# Substitutions in a nanobody against a DUF4237 domain-containing protein

Target, a DUF4237 domain-containing protein from Eubacteriales (possibly a single domain of it): MLGRLLSGKAIGTDELVVRDTKFLDADENIDWEKWAPNGGRVPGTIKENQTIPAGTIIDRYGSQWGKYTSPAGVPYEQRALPYIENPNAYHKYEVLKPIDNVTISEIAPAFEQVGAGIQYELPNNIKKLKELDYIKEIK

Starting nanobody (VHH): QLQLVESGGGLVQAGGSMRLSCAASRNFFDYVVGWHRQAPGKQRELVAKIVVVFTSYADSVKGRFTISRDNTKNTVYLQMNSLKVEDTAVYYCAAYEFAAERTYWGQGTQVTVSS

Backbone model:
């Protein structure tokens, strides 16, 4: 772990660190099935095949390889993430053309966070959507 | 910032229908948008709410009122059917923006239901 290497390389990174090791399985992977069943969705609130219109601002705490976003500014605890909040991992995107095939749901409580936010499960990861000009990163 | 303009109010007979519009000056798709009403001498009350794609209603209007939106026009509607005299009020559109932690209000539109 980079903690031992606190020379400037670890400080200010976008690394996601779990808040509590109890959220990990025996292989030290996040135990999503135990802590966030149903993909973190509140049953009965799942709306498939939705479209996010151009001009919408969405955000994410996480890498461009993920596909889960929220309306920009949803409070951190409402996202029910297992990580210590890291502002360097926060990214905001503008939707440039309509994104179809989005699953929208309310976020269930998980990882000792209240949940109750809204998540947009995009049809592809951020990197791919940027490559296809569906979104652009903004400040 | 965000400007909201309500329209569609007026005088209607009991049992009639009316549609209110709330036009926004920019995209507000993922804002929390609500219709509130205030009758003379009463507190303002939430009537209908849309949060992205999730709608909810006050018990007094369930089955009679429908909130909807047209994202191409940046507009949210309140369809009011089976109107009653007690629905008489000024109706306000409000939108909450998560990122700014701010609520924006329209000026209101009068709905008068005559018996």
């Amino acid at each position: 772990m980079l903690g031992r290497l606190l020379s400037g390389k670890a400080i200010g990174t976008d690394e996601l660190v779990v808040r509590d090791t109890k959220f990990l399985d025996a292989d030290e992977n996040i135990d999503w099935e135990k802590w966030a069943p149903n993909g973190g969705r509140v049953p009965g609130t799942i709306k498939e095949n939705q479209t996010i219109p151009a001009g919408t601002i969405i955000d994410r705490y996480g890498s461009q390889w993920g596909k889960y976003t929220s309306p920009a500014g949803v409070p951190y605890e409402q996202r029910a993430l297992p990580y210590i909040e890291n502002p360097n991992a926060y990214h905001k995107y503008e939707v440039l053309k309509p994104i179809d095939n989005v699953t929208i749901s309310e976020i269930a409580p998980a990882f000792e966070q209240v949940g109750a936010g809204i998540q947009y499960e995009l049809p592809n990861n951020i990197k791919k959507l940027k490559e296809l000009d569906y979104i652009k990163e903004i400040k | 910032q965000l400007q909201l303009v309500e329209s569609g109010g007026g005088l209607v007979q009991a049992g009639g229908s009316m549609r209110l519009s709330c036009a926004a000056s920019r995209n507000f798709f993922d804002y929390v948008v609500g219709w509130h009403r205030q009758a003379p001498g009463k507190q303002r009350e939430l009537v209908a709410k849309i949060v992205v794609v999730f709608t909810s209603y006050a018990d007094s209007v369930k089955g009679r009122f429908t909130i909807s939106r047209d994202n191409t026009k940046n507009t949210v509607y309140l369809q009011m059917n089976s109107l009653k005299v007690e629905d008489t009020a000024v109706y306000y559109c409000a939108a909450y923006e998560f990122a700014a932690e701010r609520t924006y209000w329209g000026q209101g539109t009068q709905v008068t239901v005559s018996s």

The target site combined strand residues, including Thr56, Ile104, Ile118 and Tyr120, with loops around Lys47, Pro53 and Pro71. The nanobody's CDR1 lay against target Pro53 to Thr56, Pro71 and Tyr120. CDR2 covered the area around target Lys47, Ile104 and Ile118, and CDR3 met the target loop from Pro71 to Val74. Numbering is sequential along each chain and follows no antibody scheme.

Every structure and binding outcome here was predicted by computation, and none was measured. Each mutant was made from and compared with the current lead, initially the starting nanobody.

## Mutant 1: A99I

A99I in CDR3 was predicted to be neutral. Binder Ala99 had formed a backbone-to-backbone hydrogen bond with target Ala72, whereas isoleucine rested against target Ala72, Gly73 and Lys92. The hydrogen bond from binder Asp30 to target Tyr120 also disappeared. Added packing may have offset the lost polar contacts, and the substitution was not kept.

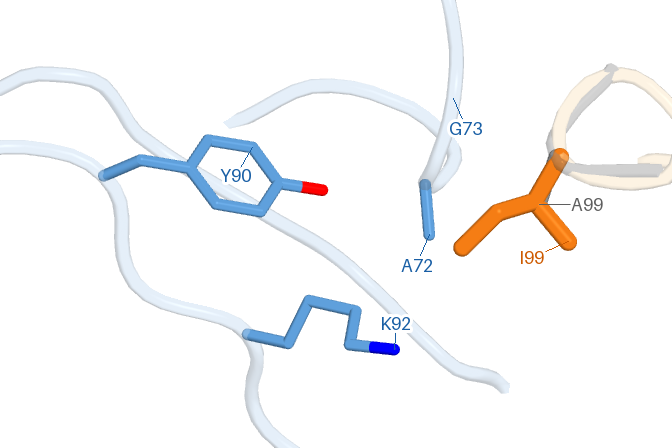
A99I with the old side chain in gray, the new one in orange, and target Ala72, Gly73, Tyr90 and Lys92 in blue. The close-ups each come from a single predicted structure, whose polar contacts are dashed; the text follows the consensus of the predictions, so the two can differ.

## Mutant 2: D30G and V52I

Combining D30G in CDR1 with V52I in CDR2 left computed binding about the same. Binder Asp30 had touched target Pro71 and hydrogen-bonded to Tyr120, but glycine only grazed them. Binder Ile52 kept valine's contacts with target Ile118 and Tyr120 while trading Ile104 for Pro71. Both substitutions may have been tolerated, or one may have compensated for the other. Neither was carried forward.

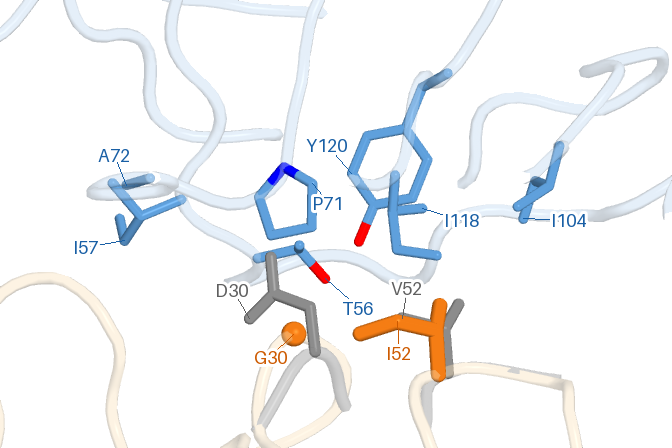
D30G and V52I with target Pro71, Ile104, Ile118 and Tyr120.

## Mutant 3: N27R and V53L

With N27R in CDR1 and V53L in CDR2, predicted affinity fell sharply. Binder Arg27 kept asparagine's hydrogen bond to the target Ala54 backbone but lost the Gly55 contact and the hydrogen bond to Thr56. Binder Leu53 added target Gln50 to valine's partners, Lys47 and Ile104.

Elsewhere, binder Ala99 gained packing against target Ala72, binder Asp30 lost its bond to target Tyr120, and framework Asn71 left target Pro53. The long arginine may have unsettled CDR1, but neither substitution was tested alone. The pair was dropped.

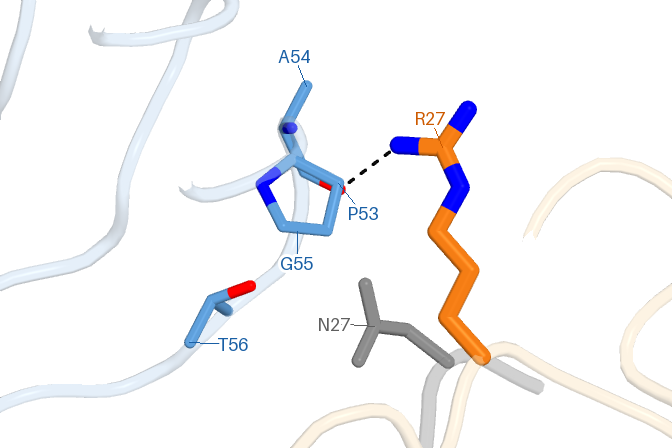
N27R beside target Pro53, Ala54, Gly55 and Thr56.

## Mutant 4: F98Y and E101K

F98Y and E101K, both in CDR3, were together predicted to improve binding, and this mutant became the current lead. Binder Tyr98 lay against target Pro71, Gly73 and Val74 just as phenylalanine had, and neither glutamate nor lysine at binder position 101 made a lasting target contact. The contacts therefore do not explain the gain, which could have come from the added hydroxyl, the charge reversal or both.

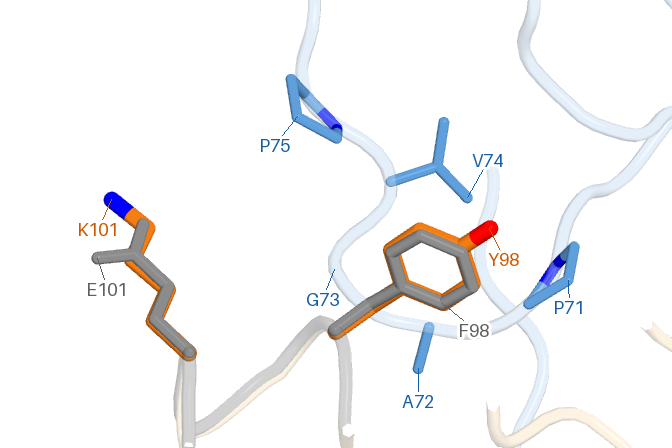
F98Y and E101K with the target loop from Pro71 to Pro75.

## Mutant 5: D30L

D30L in CDR1 was predicted to be strongly deleterious and was discarded. In the current lead, binder Asp30 touched target Pro71, although its hydrogen bond to Tyr120 was no longer evident. With leucine, the nanobody could not be placed reliably, so there were no new contacts to interpret. A bulkier, wholly nonpolar side chain may have fitted this spot poorly.

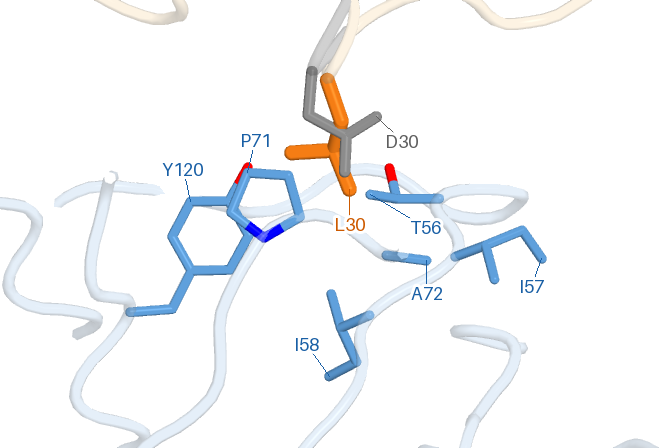
D30L laid onto the earlier design's pose, near target Thr56, Ile57, Pro71 and Tyr120.

## Mutant 6: Y98V

Predicted binding was weaker with Y98V in CDR3, so tyrosine stayed. Its ring had spanned target Pro71, Gly73 and Val74, whereas valine reached only Gly73. The neighbouring backbone hydrogen bond between binder Ala99 and target Ala72 was lost too. Valine is short and branches close to the backbone, which may have limited its reach and disturbed how the two loops met.

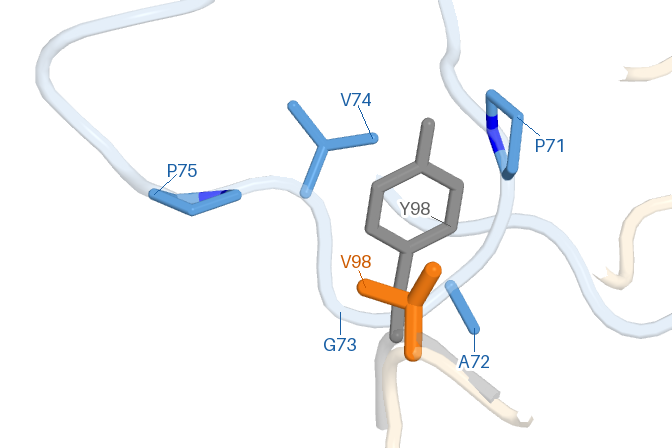
Y98V facing target Pro71, Ala72, Gly73 and Val74.

## Mutant 7: D30N

Computed binding went up with D30N in CDR1, which joined F98Y and E101K in the current lead. Binder Asn30 kept the contact with target Pro71 and made hydrogen bonds to Tyr120 and the Ile57 backbone. Asparagine is nearly the size of aspartate, but it is uncharged and its side chain can donate hydrogen bonds as well as accept them. That probably suited a confined spot beside the target backbone.

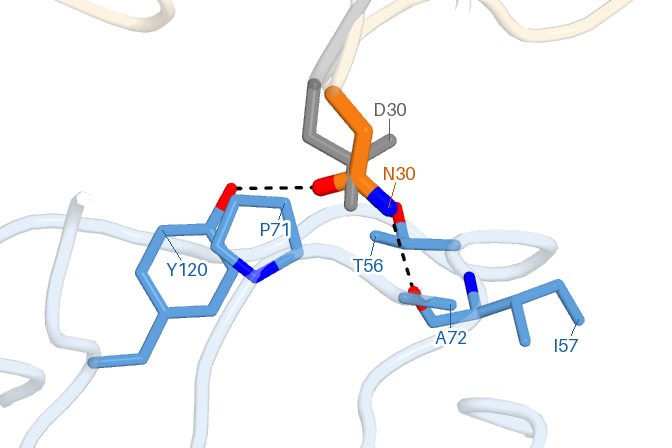
D30N among target Thr56, Ile57, Pro71 and Tyr120.

## Mutant 8: F29Y

F29Y in CDR1 made little difference to predicted affinity and was not adopted. In the current lead, binder Phe29 sat against target Ile52, Pro53 and Tyr120. Tyrosine held on to Ile52 and Pro53 but lost Tyr120. An aromatic ring on that nonpolar patch seems to have been enough, with no net benefit from the hydroxyl.

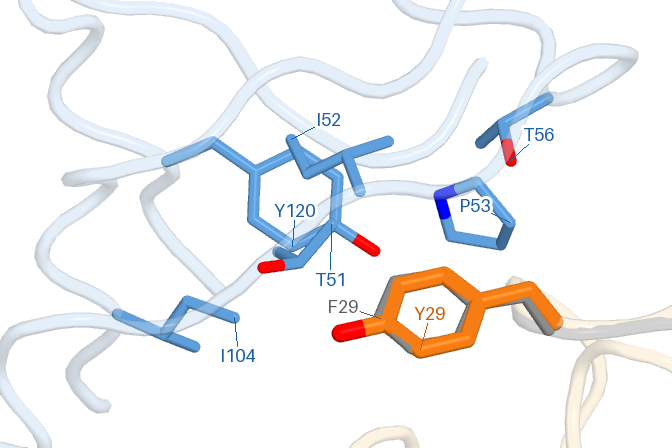
F29Y with target Ile52, Pro53 and Tyr120.

## Mutant 9: R102T

R102T in CDR3 was predicted to be beneficial and was carried forward into the current lead. Neither arginine nor threonine at this binder position engaged the target consistently, so direct contacts offer no explanation. Replacing a long, charged side chain with a short, neutral one could have influenced the shape of CDR3, but that is conjecture.

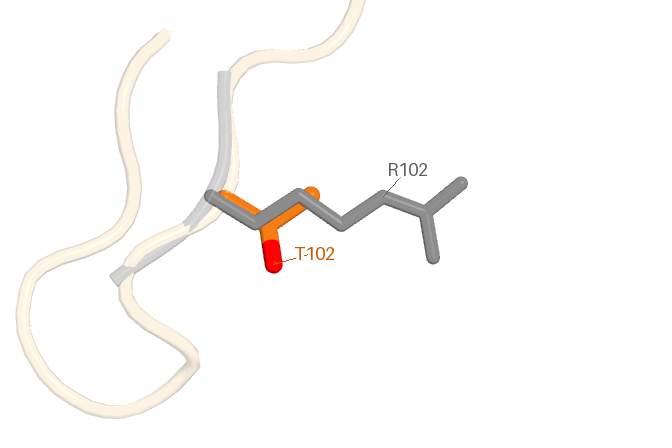
R102T, with no target residue close enough to be drawn.

## Mutant 10: Y98L

Computed binding held roughly level with Y98L in CDR3, and tyrosine was retained. Where binder Tyr98 had lain against target Pro71, Gly73 and Val74, leucine only brushed Ala72, Gly73 and Val74. Binder Val51 also lost its contact with target Ile118. The contacts do not show why this cost so little, but an aromatic ring was apparently not essential here. Leucine branches farther from the backbone than valine, which may matter, although the two were tested in different leads.

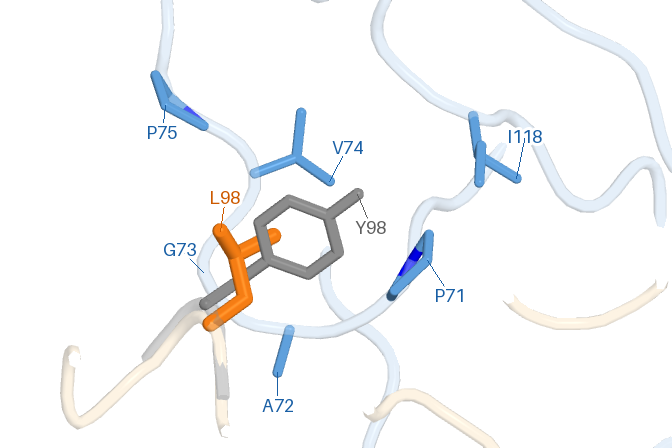
Y98L near target Pro71, Ala72, Gly73, Val74 and Ile118.

## Mutant 11: V53P

V53P in CDR2 was predicted to impair binding and was set aside. The proline kept valine's contacts with target Lys47 and Ile104 and added Gln50, so the losses lay elsewhere. Binder Val52 left target Ile104, and target Tyr120 lost both its contact with binder Phe29 and its hydrogen bond with binder Asn30, which now touched target Thr56. Proline restricts the backbone, and it may have shifted CDR2 enough to alter how CDR1 sat.

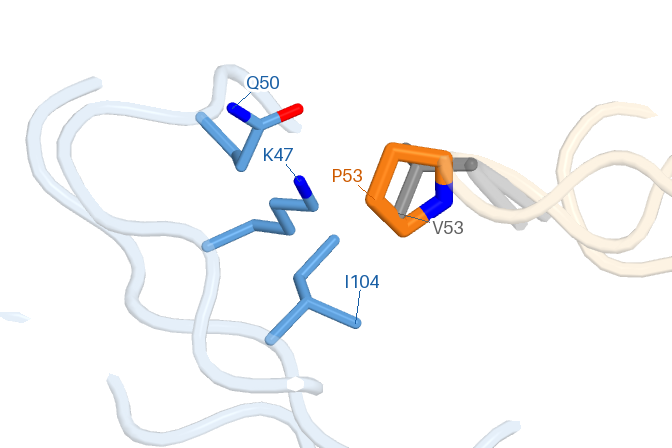
V53P beside target Lys47, Gln50 and Ile104.

## Mutant 12: Y98W

Y98W in CDR3 was predicted to be neutral, leaving the current lead in place. Tryptophan covered the same target residues as tyrosine: Pro71, Gly73 and Val74. The position seemed to have room for a larger ring, but the extra surface found no new partner.

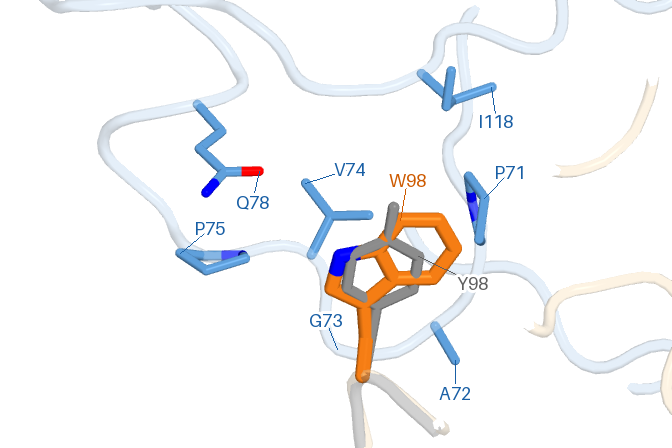
Y98W with target Pro71, Gly73, Val74 and Gln78.

## Mutant 13: K101R

Predicted affinity hardly moved with K101R in CDR3, so lysine stayed. Binder Lys101 had no persistent partner, while arginine hydrogen-bonded to the target Gly73 backbone and leaned on Pro75. The cost of ordering a flexible, charged side chain and removing water from it may have cancelled the value of those contacts.

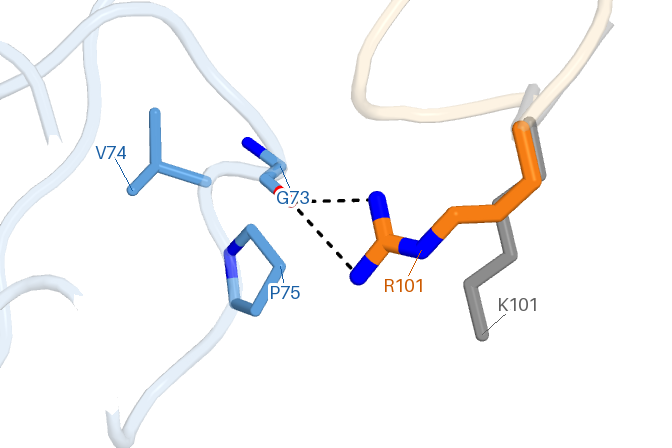
K101R near target Gly73, Val74 and Pro75.

## Mutant 14: V52L

Computed binding went down steeply with V52L in CDR2, and it was rejected. In the current lead, binder Val52 touched target Ile104 and Tyr120, whereas leucine touched Ile118 and Tyr120. Binder Val53 also lost target Ile104, and binder Phe54 lost target Glu106.

Isoleucine had given up the Ile104 contact without a net penalty in mutant 2, albeit alongside D30G, so the losses at neighbouring positions may be more telling. Valine and isoleucine both branch at the beta carbon, and that shape may help keep CDR2 seated.

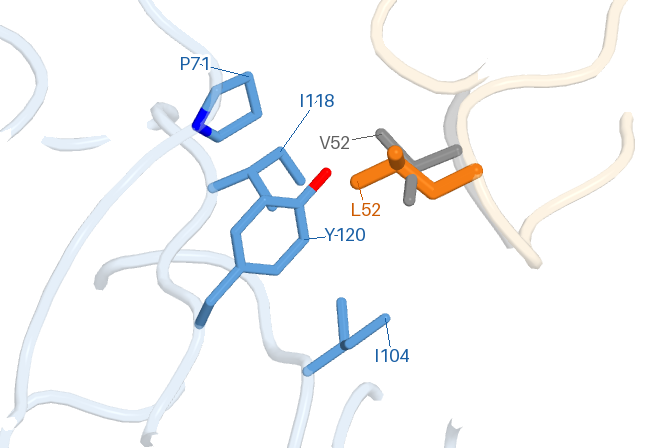
V52L among target Pro71, Ile104, Ile118 and Tyr120.

## Mutant 15: N30Y

N30Y in CDR1 made predicted binding much weaker and was not kept. Binder Asn30 had touched target Pro71 while hydrogen-bonding to Tyr120 and the Ile57 backbone, but the tyrosine mutant gave no trustworthy bound arrangement. Since leucine also fared badly, while aspartate and glycine (with V52I) were accommodated, a size limit at this position is a reasonable inference.

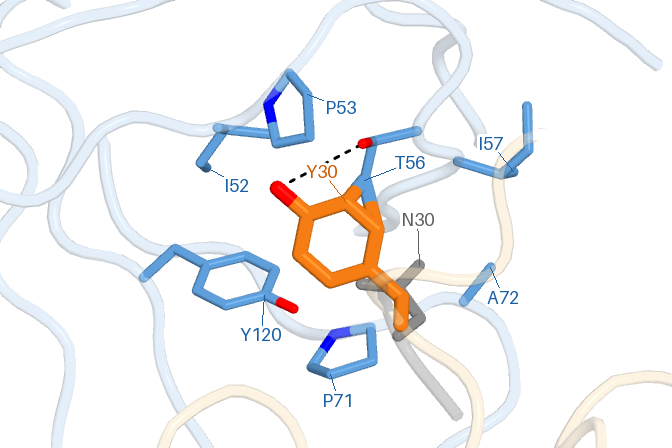
N30Y laid onto the earlier design's pose, with target Thr56, Ile57, Pro71 and Tyr120.

## Mutant 16: N27Q and V52L

Pairing N27Q in CDR1 with V52L in CDR2 was predicted to impair binding severely, and the current lead stood. Binder Gln27 preserved the hydrogen bonds to target Thr56 and the Ala54 backbone but lost the Gly55 contact. Binder Leu52 again exchanged target Ile104 for Ile118. In addition, binder Phe29 parted from target Ile52, and framework Asn71 from target Pro53. V52L alone had already caused a large predicted loss, so this result says little about glutamine.

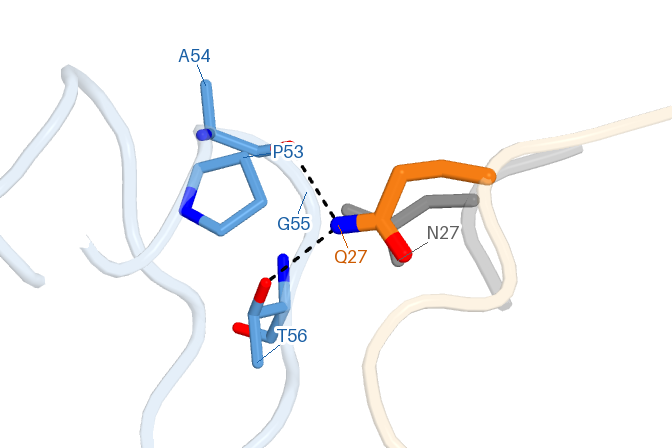
N27Q beside target Pro53, Ala54, Gly55 and Thr56.

## Mutant 17: F29R

With F29R in CDR1, predicted affinity fell a long way, and phenylalanine was retained. Its ring had rested on target Ile52, Pro53 and Tyr120, whereas the arginine mutant could not be positioned with confidence. Given that tyrosine was tolerated, this largely nonpolar patch probably prefers an aromatic ring to a flexible, charged side chain.

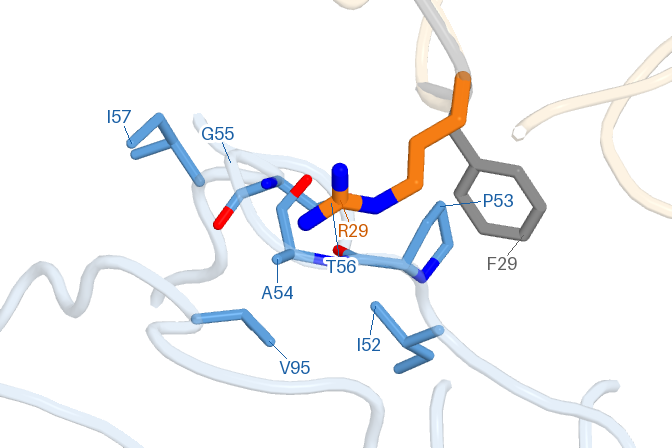
F29R laid onto the earlier design's pose, near target Ile52, Pro53, Thr56 and Ile57.

## The final design: D30N, F98Y, E101K and R102T

The best design overall was mutant 9, which carried D30N, F98Y, E101K and R102T. Its predicted binding was far stronger than that of the starting nanobody, and its interface was modelled with confidence.

Final sequence: QLQLVESGGGLVQAGGSMRLSCAASRNFFNYVVGWHRQAPGKQRELVAKIVVVFTSYADSVKGRFTISRDNTKNTVYLQMNSLKVEDTAVYYCAAYEYAAKTTYWGQGTQVTVSS

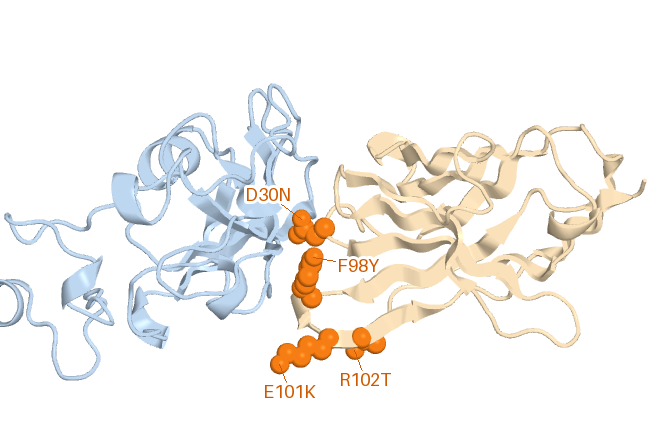
The whole final complex, with the target in pale blue, the binder in pale orange, and the D30N, F98Y, E101K and R102T side chains as orange spheres.

## What this target wants from a binder

In CDR1, the predictions favored a small, neutral amide at binder position 30, where asparagine linked the target Ile57 backbone and Tyr120. They also favored an aromatic ring at binder position 29, against target Ile52 and Pro53. Binder Asn27 supplied hydrogen bonds to target Ala54 and Thr56 and is sensible to keep, although it was never changed alone. Framework Asn71 added a contact with target Pro53.

In CDR2, the favored design kept a hydrophobic run of binder Val51, Val52, Val53 and Phe54 across target Lys47, Ile104, Ile118 and Tyr120. Binder position 52 appeared to prefer a beta-branched side chain. Binder Phe54 also reached target Thr45, Ser105 and Glu106, but neither it nor Val51 was varied.

In CDR3, tyrosine, tryptophan and leucine at binder position 98 gave similar predicted binding beside the target's Pro71 to Val74 loop. Lysine and arginine served about equally at binder position 101, and threonine was favored over arginine at 102 despite making no lasting contact.

The predictions argued against leucine or tyrosine at binder position 30, arginine at 29, leucine at 52 and the N27R and V53L pair, and less strongly against proline at 53 and valine at 98.